Nanobody design against a Bacillales Knr4/Smi1-like protein

The target was a Knr4/Smi1-like domain-containing protein from Bacillales, possibly a single domain of it. Its site consisted of a helix running into a loop, together with neighbouring helical and loop residues. All structures and binding outcomes below came from computation, and none was measured.

Target sequence: MSIELILSSLNKRLGKEKTITIQRENGEIINVTCDWNNPVTDQELKEFSLKTSHILPKDFYAFLKLCNGGKLFSEGMDYFELFNIKEMLNYLNEYDTDINYYKSAYDKSWYMIGYYKGYGDYLFIDSEKVANCEDDYLIYVQVGDIQRLSMNFETWLDRFIVAQGARYWLW

Starting nanobody sequence: QVQLQESGGGLVQAGGSLRLSCAASGSFSEGFLPTWYRQAPGKQREWVATMNFGGGSLYASSVEGRFTLSRDNAKNTVYLQMNSLKPEDTAVYYCNLGDFEIQYWGQGTQVTVSS

Residues were numbered sequentially along each chain, without an antibody numbering scheme. At the start, the binder's CDR2 lay along the target's Leu50 to His54, CDR1 met Ser49, and CDR3 reached Leu56 and Tyr61. The framework contacted the target's Lys108, Glu128, Ala131 and Asn132. Each mutant was built on the best design so far and compared with it.

The first mutant had isoleucine in place of Gly56 and threonine in place of Ser57, both in CDR2. Gly56 made a backbone hydrogen bond to the target's Ser53, which Ser57 only grazed. Predicted affinity seemed about the same, and neither change was kept. Ile56 retained the bond and leaned on the target's Lys51, but the binder's Leu33 and Asn52 each lost a contact, perhaps cancelling any benefit.

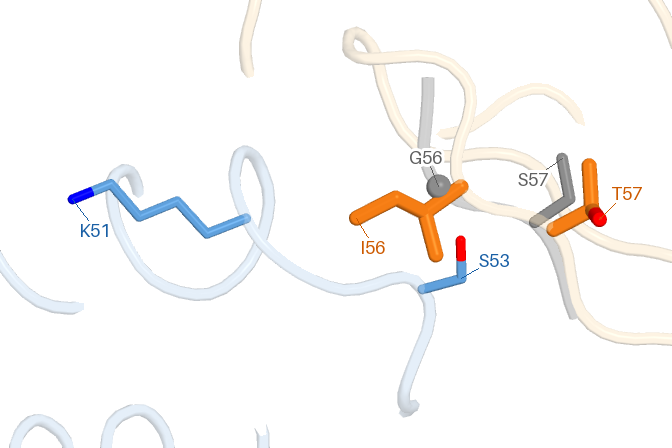
Isoleucine in place of Gly56 and threonine in place of Ser57 near the target's Lys51 and Ser53, with old side chains gray, new ones orange and target residues blue. These views use one predicted model apiece and draw its polar contacts as dashes; the discussion ignores those that don't recur across predictions.

Phenylalanine went in place of Leu33, a CDR1 residue resting against the target's Ser49. This weakened predicted binding and was dropped. The mutant had no dependable placement on the target, possibly because a rigid ring fitted poorly where leucine had sat.

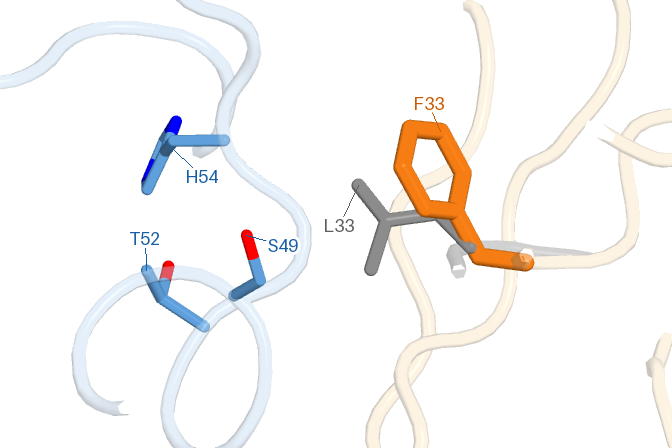
Phenylalanine in place of Leu33, with the target's Ser49, Thr52 and His54.

Tryptophan was tried in place of Glu30 in CDR1, which brushed the target's Leu50. The mutant was predicted to bind about as well as the best design so far and was not kept. The indole lay against the target's Lys46 and Leu50, but the binder's Glu101 lost its hydrogen bond to the target's Tyr61, which may have offset the added packing.

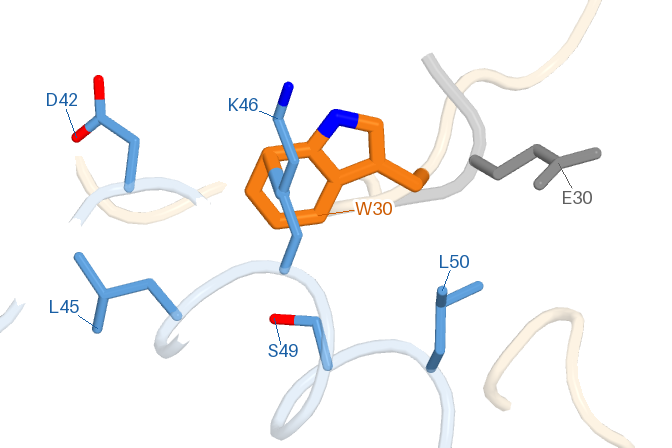
Tryptophan in place of Glu30, with the target's Lys46, Ser49 and Leu50.

Histidine was put in place of Leu58, which packed from CDR2 against the target's Ser53, His54 and Ser109. The prediction was a large loss of binding, and leucine stayed. No reliable complex emerged. A flat, polar ring was probably a poor substitute for leucine's aliphatic tip.

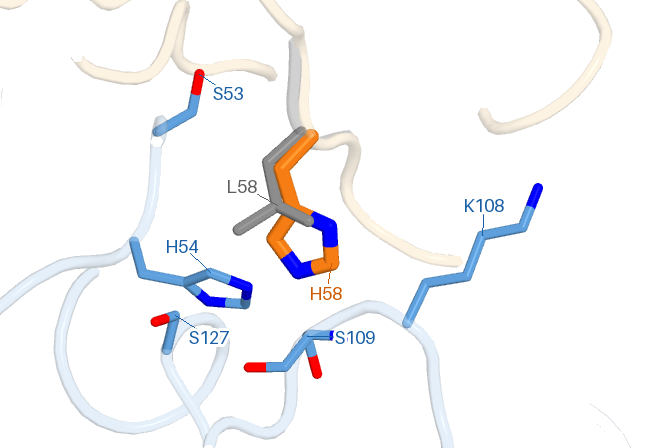
Histidine in place of Leu58, overlaid on the earlier design's pose, with the target's Ser53, His54 and Ser109.

The next mutant had isoleucine in place of Leu58, at the same spot beside the target's Ser53, His54 and Ser109. Set against the best design so far, its computed binding was far inferior, and it was discarded. Its position on the target was uncertain. Isoleucine matches leucine in size and hydrophobicity but branches nearer the backbone, so shape appeared to matter.

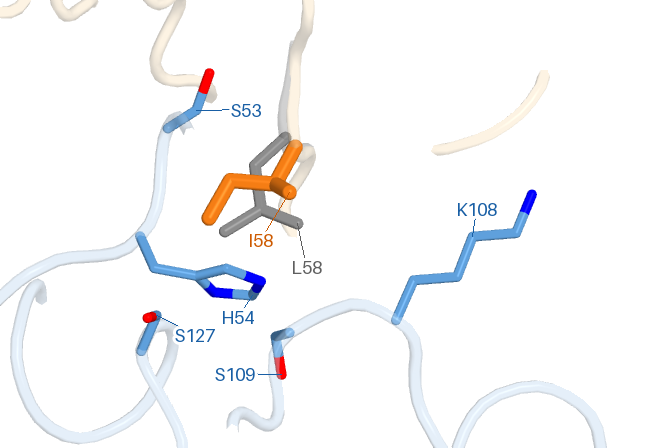
Isoleucine in place of Leu58, with the target's Ser53, His54 and Ser109.

Threonine went in place of Asn52 in CDR2. The asparagine hydrogen-bonded to the target's backbone at Leu50, Lys51 and Thr52, packed against Leu50 and Thr52, and bonded through its own backbone to Ser53. Modelling suggested much poorer binding, so Asn52 remained. The mutant found no convincing pose, plausibly because a short hydroxyl side chain could not reproduce the amide's bonds.

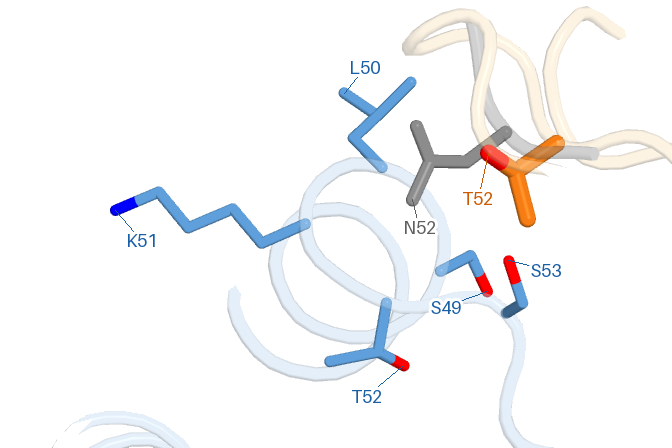
Threonine in place of Asn52, with the target's Leu50, Lys51, Thr52 and Ser53.

Another mutant combined threonine in place of Ser57 with asparagine in place of Phe100. Ser57 grazed the target's Ser53, while Phe100, in CDR3, packed against the target's Leu56 and Tyr61. Predicted affinity was much higher, and this became the best design so far. Asn100 hydrogen-bonded to the backbone of Leu56 and still touched Tyr61, against which the binder's Glu101 now also packed. Thr57 remained marginal. An amide can satisfy an exposed backbone group as a phenyl ring cannot, which offered one explanation, although neither change was tested alone.

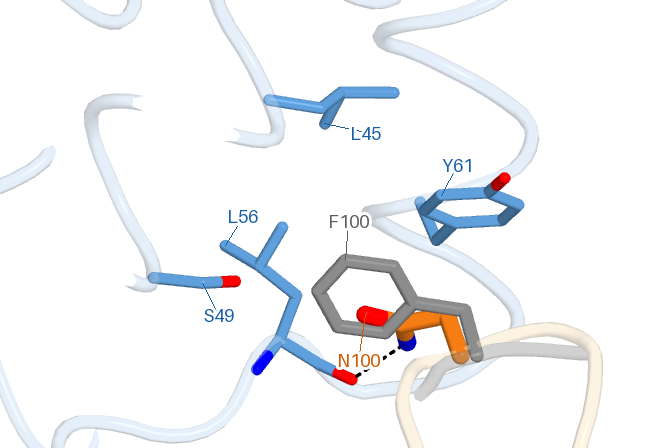
Asparagine in place of Phe100, with the target's Leu56 and Tyr61.

Threonine in place of Ser29 was paired with isoleucine in place of Phe53. The binder's Ser29, in CDR1, skimmed the target's Lys46, and its Phe53, in CDR2, rested on the target's Leu50. The pair greatly weakened predicted binding and was dropped. Thr29 held no stable contact, Ile53 packed against the target's Ser49 and Leu50, and the binder's Asn52 gained packing against the target's Ser53. These contacts did not explain the loss or show which change caused it.

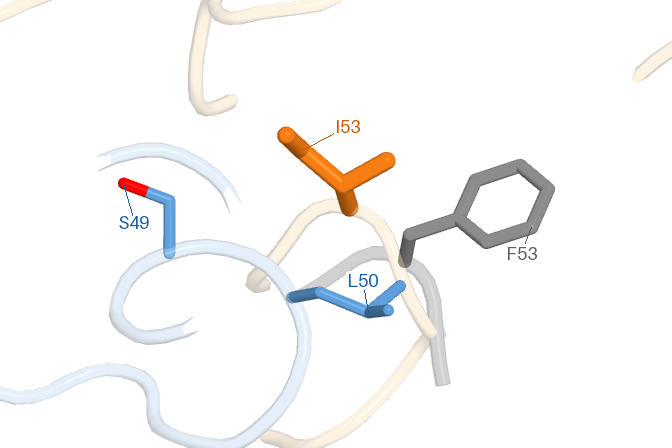
Isoleucine in place of Phe53, with the target's Ser49 and Leu50.

Isoleucine in place of Ser29 came together with tyrosine in place of Asn52. Ser29 lay just within reach of the target's Lys46, while Asn52 packed against the target's Leu50 and Thr52 and hydrogen-bonded to Thr52 and Ser53. The mutant was expected to bind far less well than the best design so far and was discarded. It could not be placed reliably. A bulky ring may have crowded the target's backbone, though Ile29 could also have contributed.

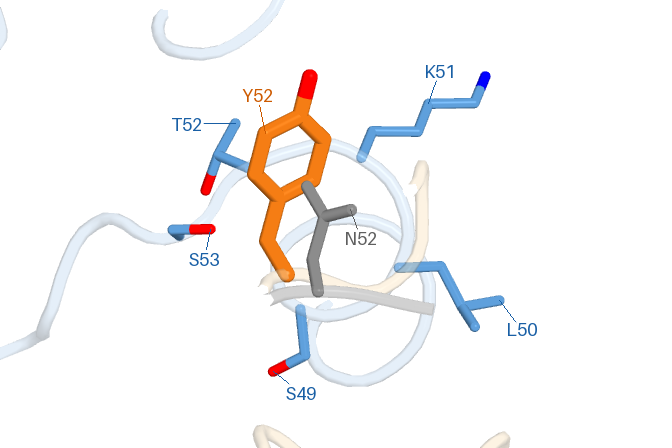
Tyrosine in place of Asn52, overlaid on the earlier design's pose, with the target's Ser49 through Ser53.

Tyrosine was tried in place of Leu33, which still lay against the target's Ser49. The predicted result was a large loss, and leucine was retained. Tyr33 also packed against Ser49, so the contacts gave no explanation. Together with the phenylalanine mutant, this suggested that the position tolerated aromatic rings badly.

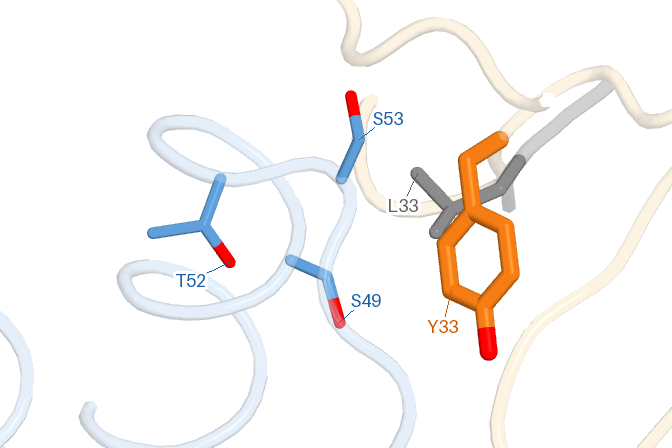
Tyrosine in place of Leu33, with the target's Ser49, Thr52 and Ser53.

Phenylalanine went in place of Leu58, which now touched the target's Ser53, His54 and Lys108. Its computed binding was far inferior to that of the best design so far, and it was not kept. No trustworthy pose resulted. A larger hydrophobic group thus seemed no substitute for leucine's particular shape.

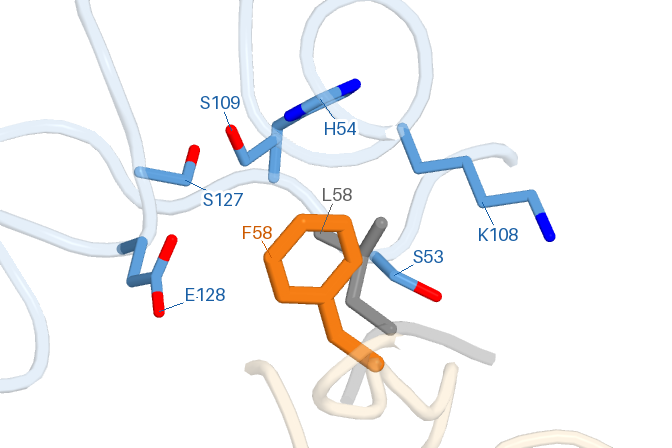
Phenylalanine in place of Leu58, with the target's Ser53, His54 and Lys108.

Glutamine in place of Asn52 was combined with tyrosine in place of Glu101. Asn52 held the target's Leu50, Thr52 and Ser53, and Glu101, in CDR3, both hydrogen-bonded to and packed against the target's Tyr61. Modelling pointed to much poorer binding, and both changes were dropped. The binding arrangement was unresolved. Glutamine's extra carbon may have pushed the amide out of register, but losing the carboxylate at 101 could also have hurt.

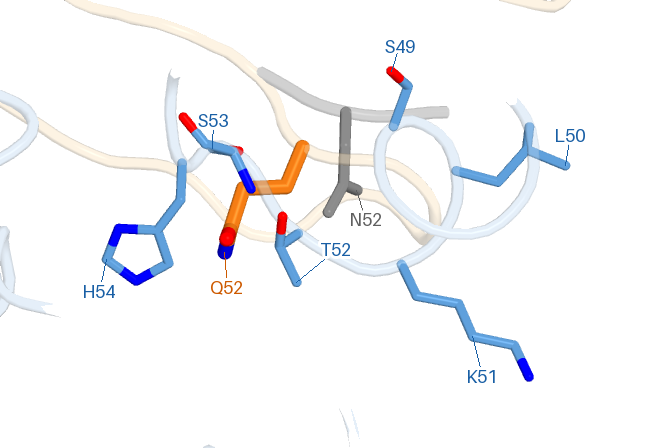
Glutamine in place of Asn52, overlaid on the earlier design's pose, with the target's Leu50, Thr52 and Ser53.

Histidine in place of Asn52 was also paired with tyrosine in place of Glu101, altering the same contacts with the target's Leu50, Thr52, Ser53 and Tyr61. Predicted affinity was much lower, and the mutant was set aside. It too lacked a dependable pose. Histidine can hydrogen-bond, but probably not with asparagine's geometry, and the effect of Tyr101 again could not be separated.

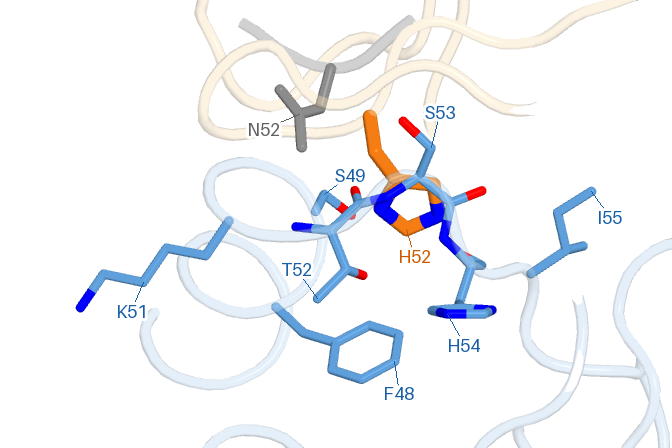
Histidine in place of Asn52, overlaid on the earlier design's pose, with the target's Lys51, Thr52 and Ser53.

Lysine was put in place of Gly54, a CDR2 residue in faint contact with the target's Leu50. This improved predicted binding, and the mutant became the best design so far. Lys54 touched Leu50 just as lightly, so the contacts did not account for the gain. Replacing glycine may have made the loop less flexible.

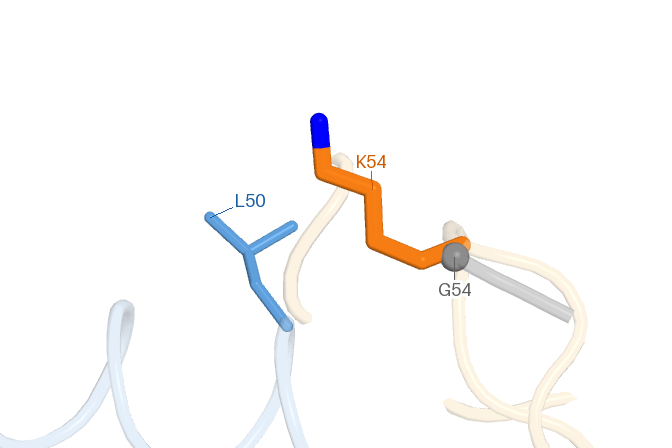
Lysine in place of Gly54, with the target's Leu50.

The next mutant had tyrosine in place of Met51 and valine in place of Leu58, both in CDR2. Met51 scarcely reached the target's Ser53, whereas Leu58 packed against the target's Ser53, His54 and Lys108. It was predicted to fall far below the best design so far as a binder and was dropped. No reliable complex formed in the model. Valine's shorter, branched shape fitted the pattern of earlier losses at 58, though Tyr51 may have shared responsibility.

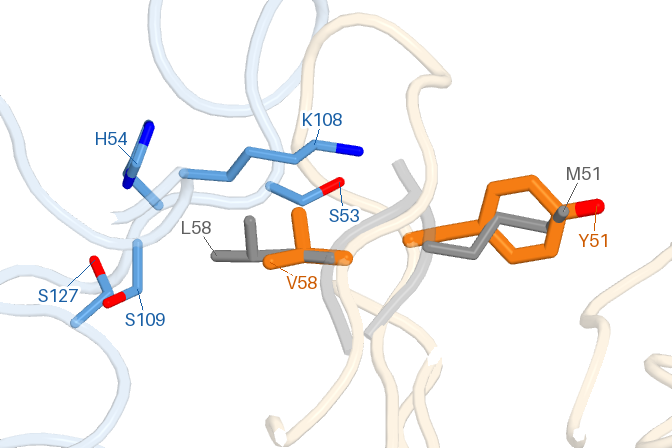
Valine in place of Leu58 and tyrosine in place of Met51, overlaid on the earlier design's pose, with the target's Ser53, His54 and Lys108.

Glutamine in place of Ser29 accompanied glutamate in place of Lys54. The old residues grazed the target's Lys46 and Leu50, respectively. The prediction was essentially no change in binding, and neither was kept. Gln29 made no lasting contact, Glu54 packed against the target's Leu50 and Lys51, and the binder's Asn52 gained a hydrogen bond to the Lys51 backbone. Tolerance of the charge reversal suggested that position 54 did not need a positive charge, although Gln29 blurred the comparison.

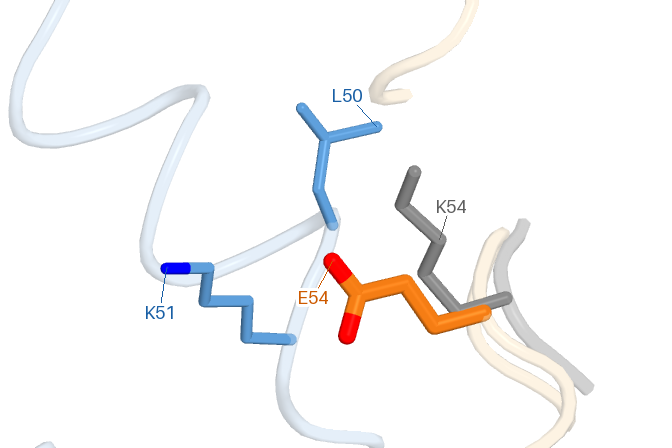
Glutamate in place of Lys54, with the target's Leu50 and Lys51.

Isoleucine in place of Gly56 was then tried alone, where the glycine backbone hydrogen-bonded to the target's Ser53. Its computed binding was superior to that of the best design so far, and it was carried forward. Ile56 kept the bond and packed against the target's Lys51 and Thr52. The binder's Asn52 gained a hydrogen bond to the target's Ser49 backbone, and Lys54 took up packing against the target's Leu50 as Asn52 gave it up. The binder's Leu33 lost its contact with Ser49. Added hydrophobic packing probably helped, but the same isoleucine had brought no net gain in the first mutant, so its value seemed to depend on the surrounding sequence.

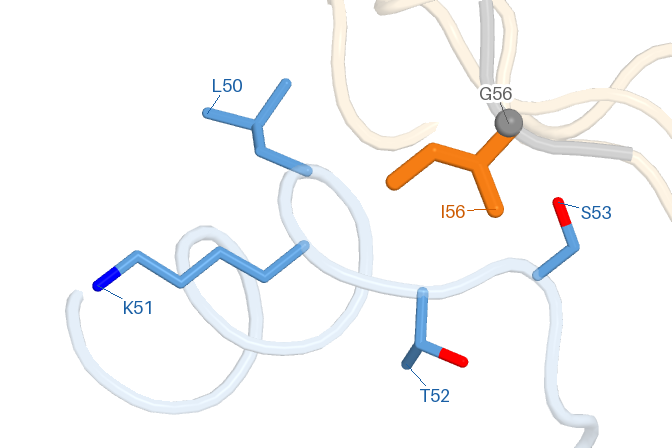
Isoleucine in place of Gly56, with the target's Lys51, Thr52 and Ser53.

Tyrosine went in place of Glu30, which by now formed a salt bridge with the target's Lys46. Modelling suggested poorer binding, and glutamate stayed. Tyr30 only brushed the target's Leu50, so a charge pair had apparently been given up for little packing. Tryptophan had been tolerated here when there was no salt bridge to lose, and it had packed more fully.

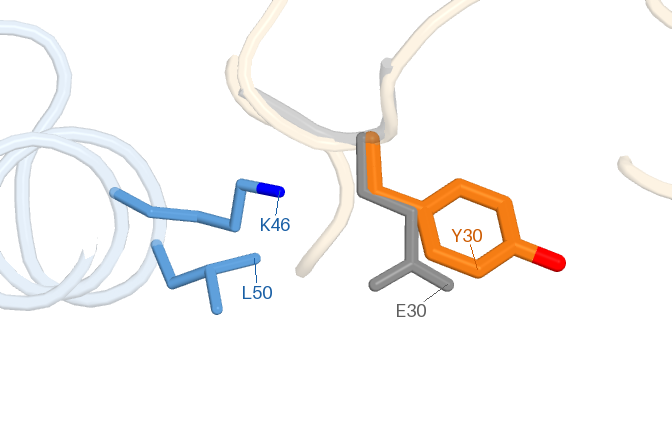
Tyrosine in place of Glu30, with the target's Lys46 and Leu50.

The best design overall carried lysine in place of Gly54, isoleucine in place of Gly56, threonine in place of Ser57 and asparagine in place of Phe100. It was predicted to bind far better than the starting nanobody, with a confidently modelled interface.

Final sequence: QVQLQESGGGLVQAGGSLRLSCAASGSFSEGFLPTWYRQAPGKQREWVATMNFKGITLYASSVEGRFTLSRDNAKNTVYLQMNSLKPEDTAVYYCNLGDNEIQYWGQGTQVTVSS

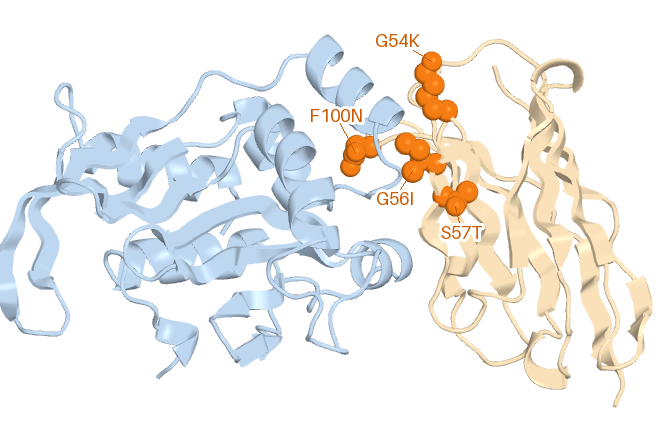
The whole final complex, with the target pale blue, the binder pale orange and side chains that differ from the start as orange spheres.

The predictions favored a binder whose CDR2 closely followed the target's Ser49 to His54. They favored asparagine at binder position 52, bonding to the target's backbone, and leucine at 58, against the target's Ser53 and His54. Every mutant that altered either was predicted to bind much less well, even with similar side chains. Around these, they favored Phe53 and a long side chain at 54 against the target's Leu50, and isoleucine at 56 against the target's Lys51 and Thr52.

Outside CDR2, the favored design used polar side chains: Glu30 paired with the target's Lys46, Asn100 bonded to the target's Leu56 backbone, and Glu101 bonded to the target's Tyr61. In the framework, Trp47 met the target's Glu128, Ala131 and Asn132, Ser61 bonded to Glu128, and Glu64 paired with Lys108, although none of these three was varied. The predictions argued against aromatic rings at binder positions 33 and 58, and against trading the salt bridge at 30 for a ring that made little contact.